# Designing a minibinder for kinesin light chain

The target is kinesin light chain from sordariomyceta, possibly a single domain of it.

Target sequence: MKLGADYPSMLISMANLASTYRNQGRWKDAEELEVQVMETSKMKLGVDHPSTLTSMANLALTFSNQGRWKDAEELQVQVMETRKTKLGADHPDTLTSMANLASTYRNQGQCKDAKELQVQVMETSKTERERDVFNAQRARGAPASRGACGVQKTI

Starting binder sequence: LSHPDDPDLEEVIAKIPGASREQLVEAFQKSNAAFVRWRKDYYRLEREEGPDPERNKAFSEFLDLVAKAWLRRLRRLLE

The predicted pose of the binder on its target:
């Protein structure tokens, strides 16, 4: 079950390269790397490994930048559910995953689903979740999203 | 993030100025920190001097070389 030290460090390097493509607006090039990082991480580290979950979240972000909300949702649900199970519903990483999924639901016009996730995040501990959720939602106003529900100024 | 303070970082950086593209690709495969620093320098120049189509093209072409090298290496490891 143990992977050699090369896989985790190699996957991190490739993920940073993909992030650079994203910063350049080169979504398809980022996606190509991120798919390989995710698939390799699933195979060598396991589907529940923190690095695998991060790789899935990164690919979902790339899908979101392309307006591919359904593809992003598919990955974000898996990440959120796994983190909820392994880390707990009030863990900062779980809350971040819920906020990301809520943003995807808003962009798809699924306003009830988005609000349900926001309520869950708000009912949880006050540690860092409000800052992460608040920043993510304010930063993620989607251009031309037909499903935009508007940002509530409540957080 | 496996080793953000790689003890070989200074040696890798010393090889980058004047290095061939192949040497730079190899250096970046050995040190993520070297890649991150190189990227920061590129963005700093873009910010300070404004966008430059030739600098952007060179940066993008080098990103492609590094990506191709990583994908090839990964494929060989997974055979």
């Amino acid at each position: 079950m143990k992977l050699g030290a090369d896989y985790p460090s190699m996957l991190i390097s490739m993920a940073n390269l993909a992030s650079t493509y994203r910063n350049q607006g080169r979504w398809k090039d980022a996606e190509e790397l991120e798919v390989q990082v995710m698939e390799t991480s699933k195979m060598k580290l396991g589907v529940d490994h923190p690095s695998t979950l991060t790789s899935m979240a990164n690919l979902a972000l790339t899908f979101s930048n392309q307006g591919r909300w359904k593809d992003a949702e598919e990955l974000q649900v898996q990440v959120m559910e796994t983190r909820k199970t392994k880390l707990g519903a009030d863990h900062p990483d779980t809350l971040t995953s819920m906020a990301n999924l809520a943003s995807t639901y808003r962009n798809q016009g699924q306003c009830k689903d988005a609000k349900e996730l926001q309520v869950q995040v708000m009912e949880t501990s006050k540690t860092e979740r409000e800052r992460d959720v608040f920043n993510a939602q304010r930063a993620r106003g989607a251009p031309a999203s037909r499903g935009a529900c508007g940002v509530q100024k409540t957080i | 993030l496996s080793h953000p303070d790689d003890p070989d970082l200074e040696e890798v950086i010393a090889k980058i100025p004047g290095a061939s593209r192949e040497q730079l690709v190899e250096a970046f495969q050995k040190s993520n920190a070297a890649f991150v620093r190189w990227r920061k320098d590129y963005y700093r120049l873009e910010r300070e001097e404004g966008p430059d189509p030739e600098r952007n093209k060179a940066f993008s072409e080098f990103l492609d070389l590094v990506a191709k090298a990583w994908l090839r290496r990964l494929r060989r490891l997974l055979e």

Nothing here has been tested at the bench: all structures and effects on binding are computed predictions.

## Helix 3 and the target's methionines

What does Leu1Thr + Asn32Ile + Leu63Val + Leu74Ala do to the binder?

It brings a large predicted loss, with no reliable bound structure. In the parent sequence, Asn32 hydrogen-bonds to target Asn16, Leu63 lies against target Leu17, Thr20 and Tyr21, and Leu74 meets target Met10, Met14 and Thr40. Isoleucine cannot make that side-chain bond, and shortening both leucines probably leaves gaps.

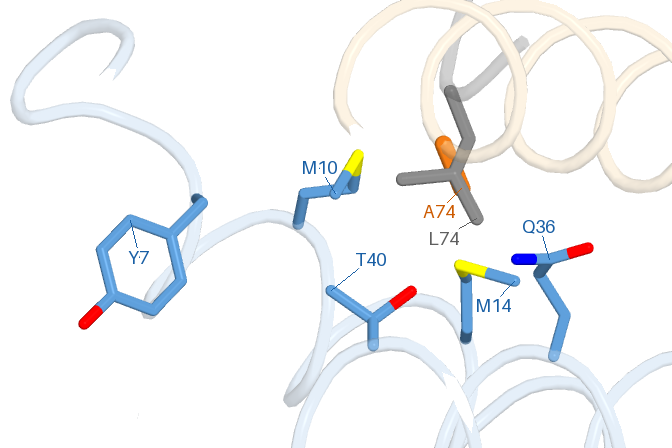
Leu74Ala near target Met10, Met14 and Thr40, with the old side chain gray, the new one orange and target residues blue. In every panel, a dashed line is a polar contact in that particular model; the text follows the consensus of the predictions, so the two can differ.

How does Leu1Ile + Trp70Tyr + Leu74Val + Leu77Lys fare?

The predicted effect is strongly negative. Tyr70 keeps tryptophan's neighbors and adds a hydrogen bond to target Ser13, but Val74 trades target Thr40 for Gln36, and Lys77 leaves target Met10. The new polar bond may not repay the loss of two greasy leucines.

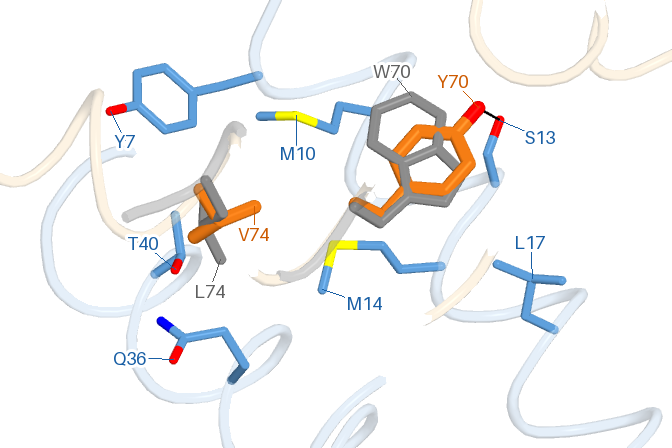
Trp70Tyr and Leu74Val beside target Met10, Ser13 and Met14.

What happens with Val66His + Leu74Phe?

Predicted binding is about unchanged, and the parent sequence stays. His66 touches target Leu17 as valine does, while Phe74 keeps target Met10 and Thr40 and swaps Met14 for Leu11. Position 74 appears to have room for a larger hydrophobic group.

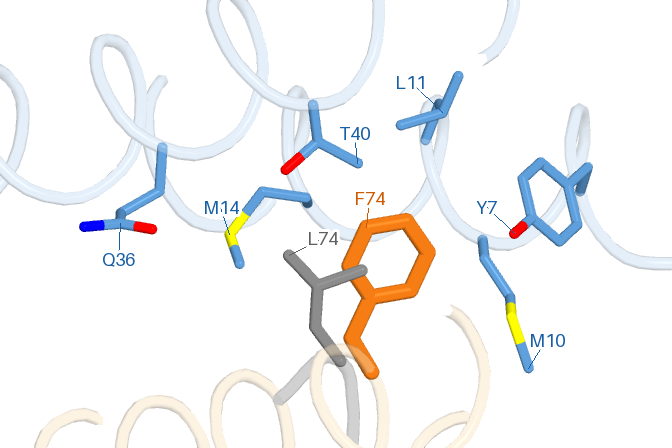
Leu74Phe among target Met10, Leu11, Met14 and Thr40.

## Around target Leu17 and Thr20

What comes of Leu1Ala + Phe35Gly + Ala67Val + Leu77Asn?

A large loss is predicted, and the binder's placement becomes uncertain. Glycine removes the Phe35 ring that covers target Leu17 and tends to loosen helices. Valine may also crowd the spot where Ala67 nestles against target Leu17, Tyr21 and Leu33.

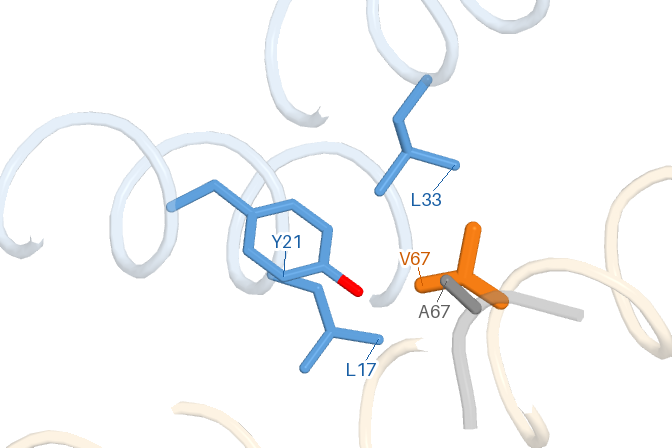
Ala67Val facing target Leu17, Tyr21 and Leu33.

How does the binder respond to Arg39Ala + Ser60Pro + Leu71Phe + Leu77Lys?

The predicted effect is sharply negative, leaving no trustworthy complex. Alanine cannot reproduce Arg39's hydrogen bonds to target Thr20 and the Asn16 backbone. Proline may distort helix 3, and phenylalanine may fit poorly where Leu71 meets target Glu32, Leu33 and Gln36.

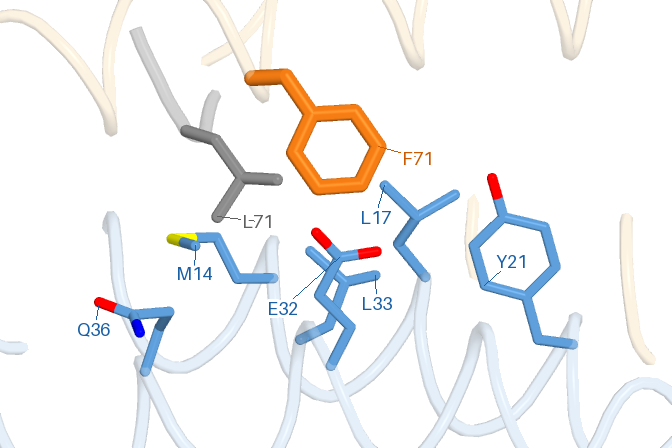
Leu71Phe, overlaid on the parent's pose, near target Glu32, Leu33 and Gln36.

What is the effect of Phe35Met + Ala67Trp?

This trial gives a large predicted loss and no dependable binding mode. Both original residues touch target Leu17. Tryptophan in alanine's small space could push the helices apart, although losing the Phe35 ring may matter too.

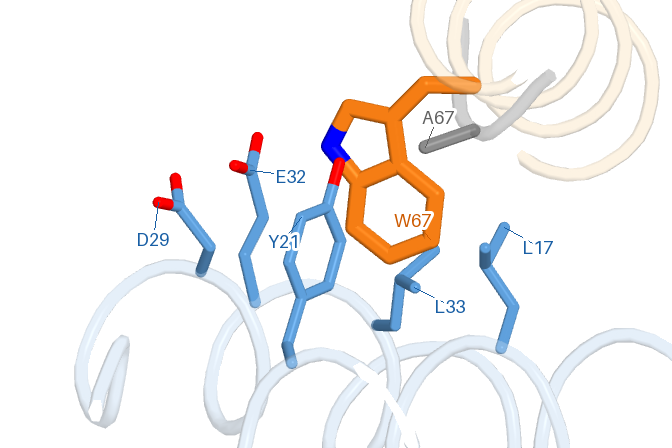
Ala67Trp, overlaid on the parent's pose, beside target Leu17, Tyr21 and Leu33.

Where does Leu1Phe + Phe35Gln + Tyr42Gln + Val66Arg lead?

It leads to a steep predicted loss, with the docking unresolved. Phe35 and Val66 both shelter target Leu17, and a polar amide and a charged arginine are probably poor replacements around that hydrocarbon side chain.

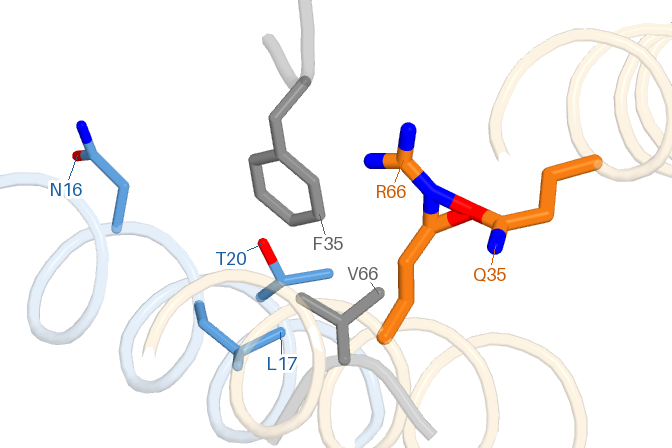
Phe35Gln and Val66Arg, overlaid on the parent's pose, around target Leu17.

What about Ser2Tyr + Val36Ile + Arg39Met + Asn56Asp?

The predicted effect is heavily negative, again without a credible complex. Of the residues replaced, only Arg39 engages the target substantially. Methionine offers length but cannot donate arginine's hydrogen bonds to target Asn16 and Thr20, which may contribute.

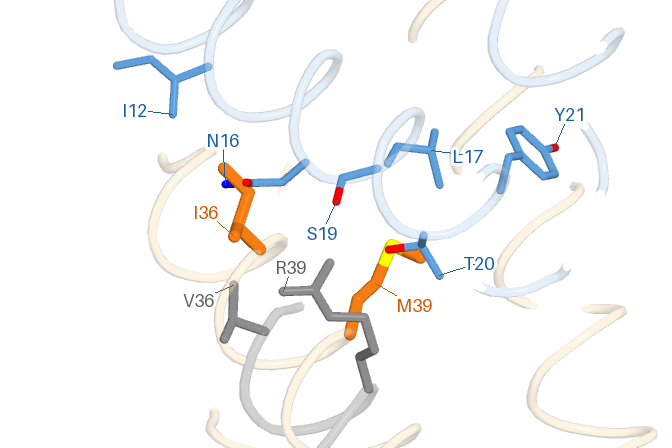
Arg39Met and Val36Ile, overlaid on the parent's pose, near target Asn16 and Thr20.

How does Arg39Lys + Tyr42Met + Ala67Ile + Leu77Ile turn out?

The result is a large predicted loss, and no bound arrangement is convincing. Lysine preserves Arg39's charge but not its forked hydrogen-bonding tip. Branched isoleucine may be too bulky for Ala67's place against target Tyr21.

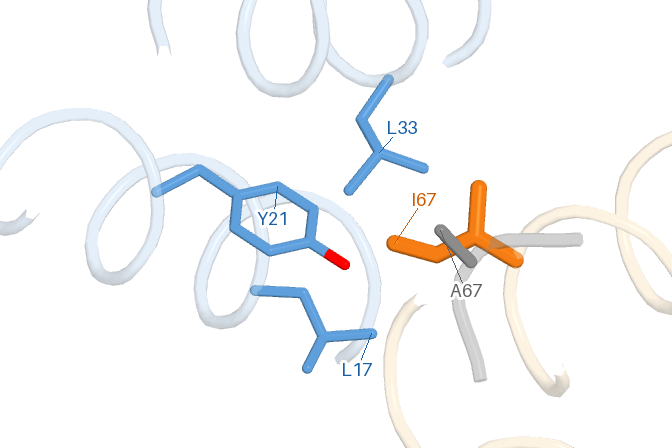
Ala67Ile next to target Leu17, Tyr21 and Leu33.

## The binder's C-terminal stretch

What does Phe35Asp + Leu78Lys change?

It produces a major predicted loss, with the binder's position undetermined. Phe35 rests against target Leu17, and Leu78 against target Tyr7 and Thr40. Burying charges at these contacts would probably cost favorable interactions with water.

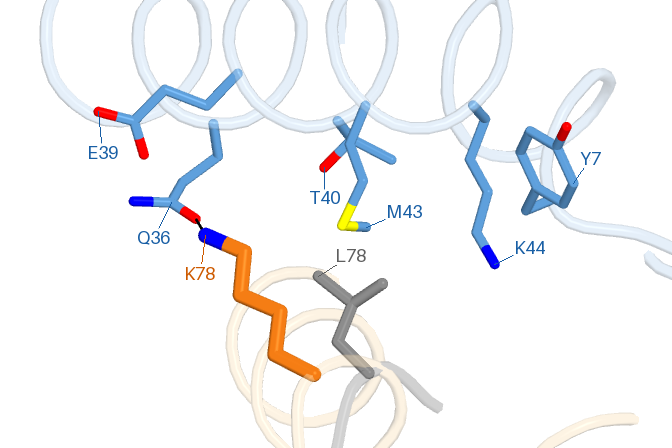
Leu78Lys near target Tyr7, Thr40 and Lys44.

How does Phe35Leu + Tyr43Gly + Asp64Glu + Leu77Tyr compare?

Its predicted effect is strongly negative, and no clear complex forms. Asp64 hydrogen-bonds to target Tyr21 and makes a salt bridge with target Arg26, a geometry that longer glutamate may miss. Glycine could also weaken helix 2, while the other substitutions alter contacts with target Leu17 and Met10.

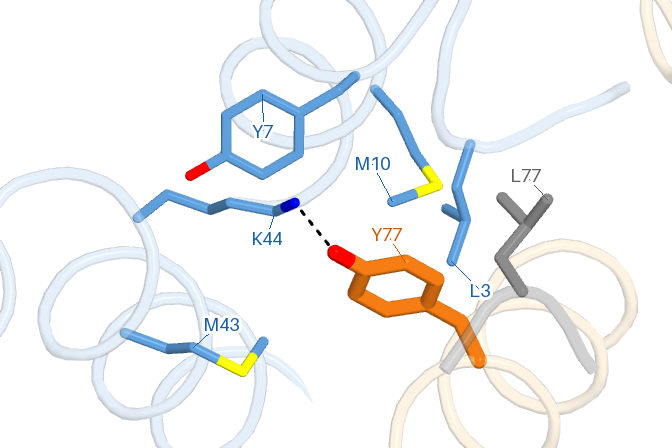
Leu77Tyr near target Leu3, Tyr7 and Met10.

What follows from Ala58Glu + Trp70Met?

There is a predicted gain, and both substitutions enter the parent sequence. Met70 retains target Ser13 and Met14 but releases Met10, while position 58 has no lasting target contact either way. Flexible methionine might settle more easily than tryptophan, but the contacts do not explain the gain or assign it to either substitution.

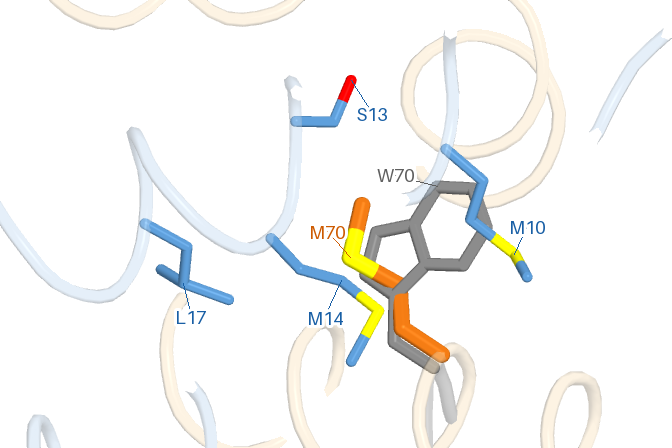
Trp70Met beside target Met10, Ser13 and Met14.

What does Ala27Gly + Leu71Met do?

A large predicted loss results. Met71 keeps leucine's partners, target Glu32, Leu33 and Gln36, and binder Arg73 gains a salt bridge to target Asp6. Position 27 stays off the interface, so the contacts leave this loss unexplained.

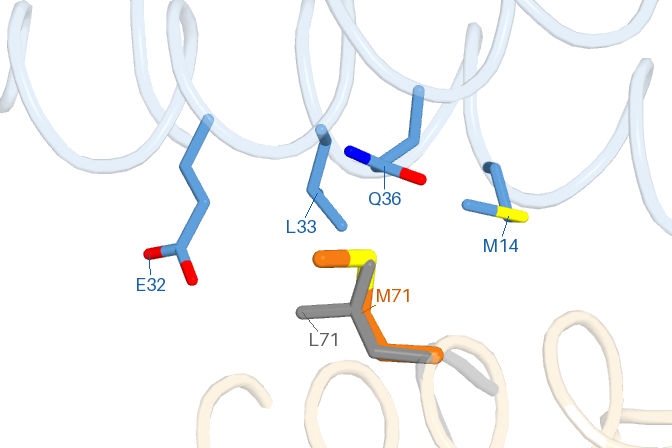
Leu71Met near target Glu32, Leu33 and Gln36.

How does the binder take Leu1Phe + Leu77Met?

The predicted effect is probably negative, and the parent sequence is kept. Leu77 only grazes target Leu3 and Met10 in this parent, whereas methionine leans on target Tyr7. Phe1 finds no stable partner. These contacts offer no clear reason for a loss.

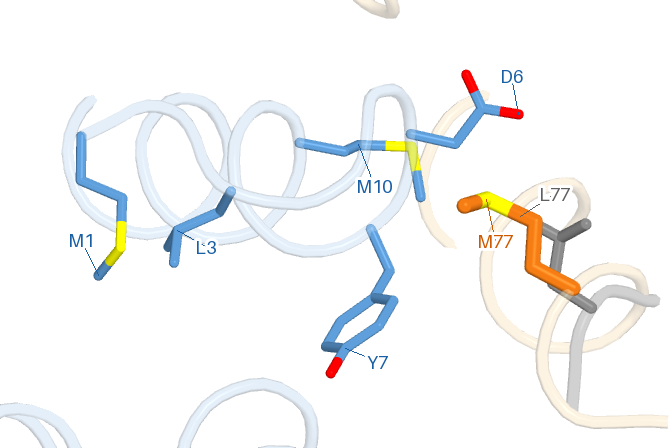
Leu77Met near target Leu3, Tyr7 and Met10.

## Near target Gln24 and along the interface's edges

What is the outcome of Phe59Leu + Ser60Ala?

The pair gives a large predicted loss. Phe59's contact with target Thr20 and Ser60's hydrogen bond to target Gln24 both disappear, and the replacements merely brush the surface. This edge seems to reward a ring's reach, a hydroxyl group, or both.

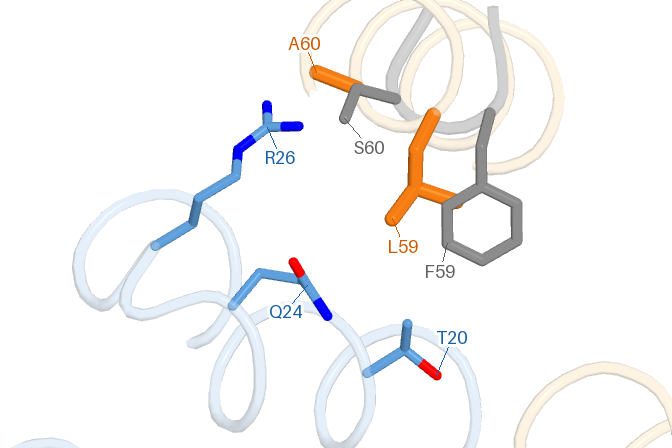
Phe59Leu and Ser60Ala facing target Thr20, Gln24 and Arg26.

What happens under Tyr43Lys + Leu78Met?

The predicted effect is strongly negative. Lys43 loses tyrosine's light touch on target Thr20 and Asn23, while Met78 keeps target Thr40 and Met43 and also reaches Lys44. Such modest contact changes do not account for the result.

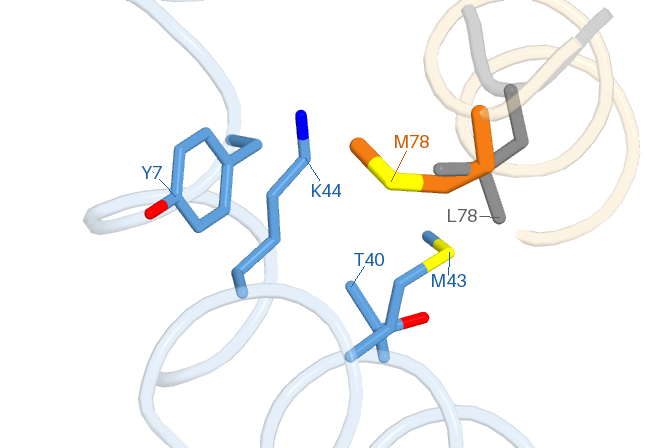
Leu78Met beside target Thr40, Met43 and Lys44.

How does Asn32Gly + Tyr43Glu + Leu63Met + Ala67Tyr perform?

It suffers a large predicted loss, with no well-defined bound structure. Glycine removes Asn32's hydrogen bond to target Asn16. Methionine and tyrosine reshape the close fit of Leu63 and Ala67 against target Tyr21, possibly overfilling it.

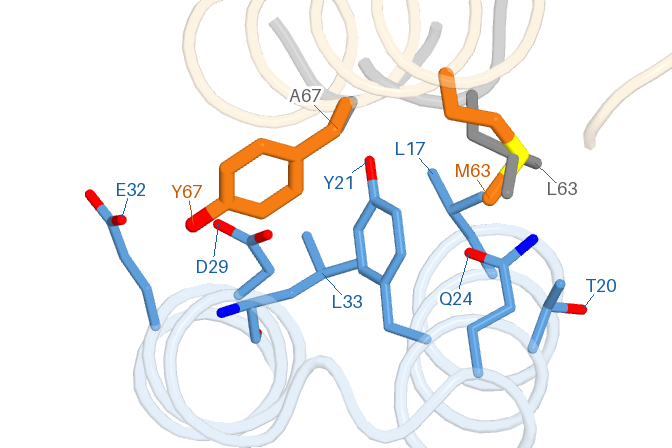
Leu63Met and Ala67Tyr around target Leu17, Tyr21 and Leu33.

What results from Leu1Glu + Lys30Asn + Phe35Tyr + Ser60Val?

The predicted loss is large. Tyr35 keeps target Asn16 and Leu17 and adds a hydrogen bond to Thr20, and Asn30 bonds to the target's Ala5 backbone. Val60 still touches target Gln24 but cannot replace serine's bond. That lost hydroxyl, or valine's poor helix propensity, may outweigh the additions.

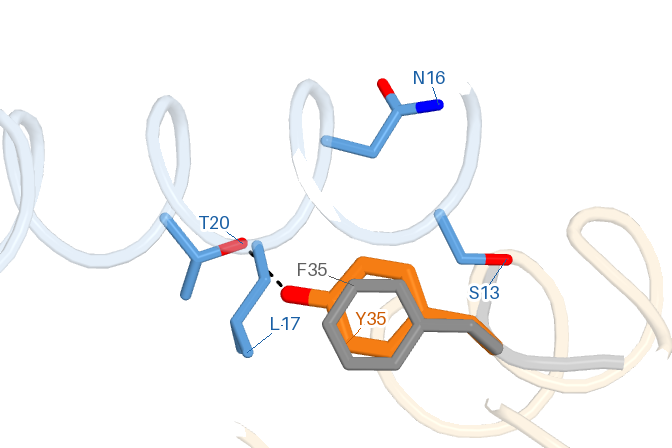
Phe35Tyr near target Asn16, Leu17 and Thr20.

What does Ala27Gly + Ser31Thr + Asn56Asp + Leu71Met bring?

It brings a predicted gain, and all four substitutions are carried forward. Met71 adds target Met14 to leucine's contacts, and binder Ser60 hydrogen-bonds to target Arg26. Ala27Gly + Leu71Met alone gives a predicted loss on the same parent, so Ser31Thr, Asn56Asp or both make the difference. Neither new residue holds a target contact, suggesting an indirect effect on how the helices sit.

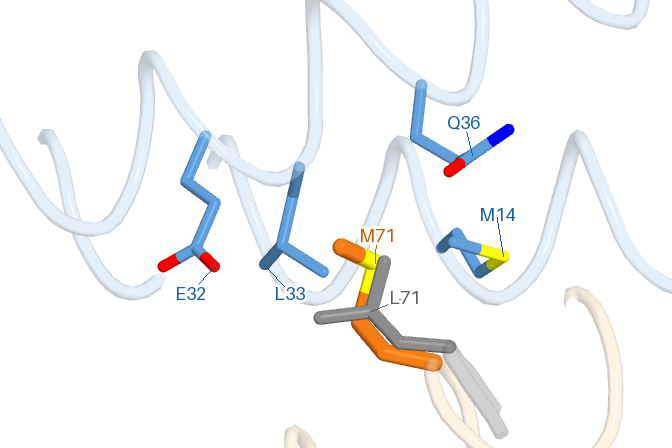
Leu71Met among target Met14, Glu32, Leu33 and Gln36.

## What the target asks of a binder

The best design carries Ala27Gly + Ser31Thr + Asn56Asp + Ala58Glu + Trp70Met + Leu71Met, with a confidently modelled interface and a large predicted gain over the start.

Final binder sequence: LSHPDDPDLEEVIAKIPGASREQLVEGFQKTNAAFVRWRKDYYRLEREEGPDPERDKEFSEFLDLVAKAMMRRLRRLLE

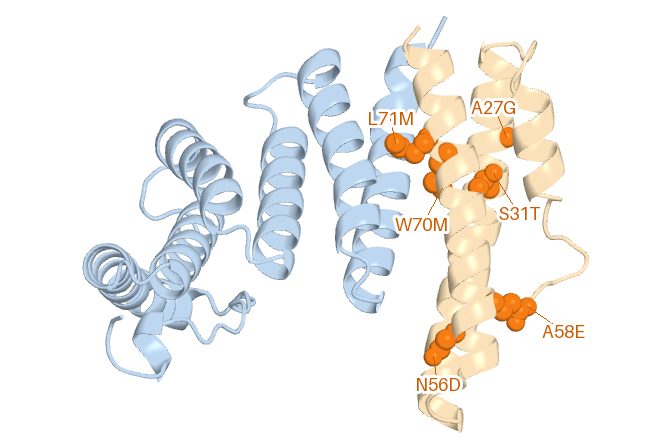
The final complex, with the target pale blue, the binder pale orange and side chains that differ from the start as orange spheres.

The predictions favor hydrophobic cover along the target's helices. Binder Phe35, Leu63 and Val66 surround target Leu17, Phe59 covers target Thr20, and small Ala67 sits against target Tyr21. Binder Phe28, Met70, Met71 and Leu74 gather around target Met14, while Leu77 and Leu78 extend the interface to target Tyr7, Met10 and Thr40.

They also favor short polar side chains at the margins: binder Asn32 for target Ser13, Ser60 for target Arg26, and Asp64 for target Tyr21 and Arg26.

Since every trial combines substitutions, the cautions are inferences. The predictions argue against enlarging binder Ala67, replacing Phe35 or Arg39, shrinking Leu74, or putting charges on the hydrophobic face. Extra contacts alone do not ensure a predicted gain, and substitutions are best judged in combination.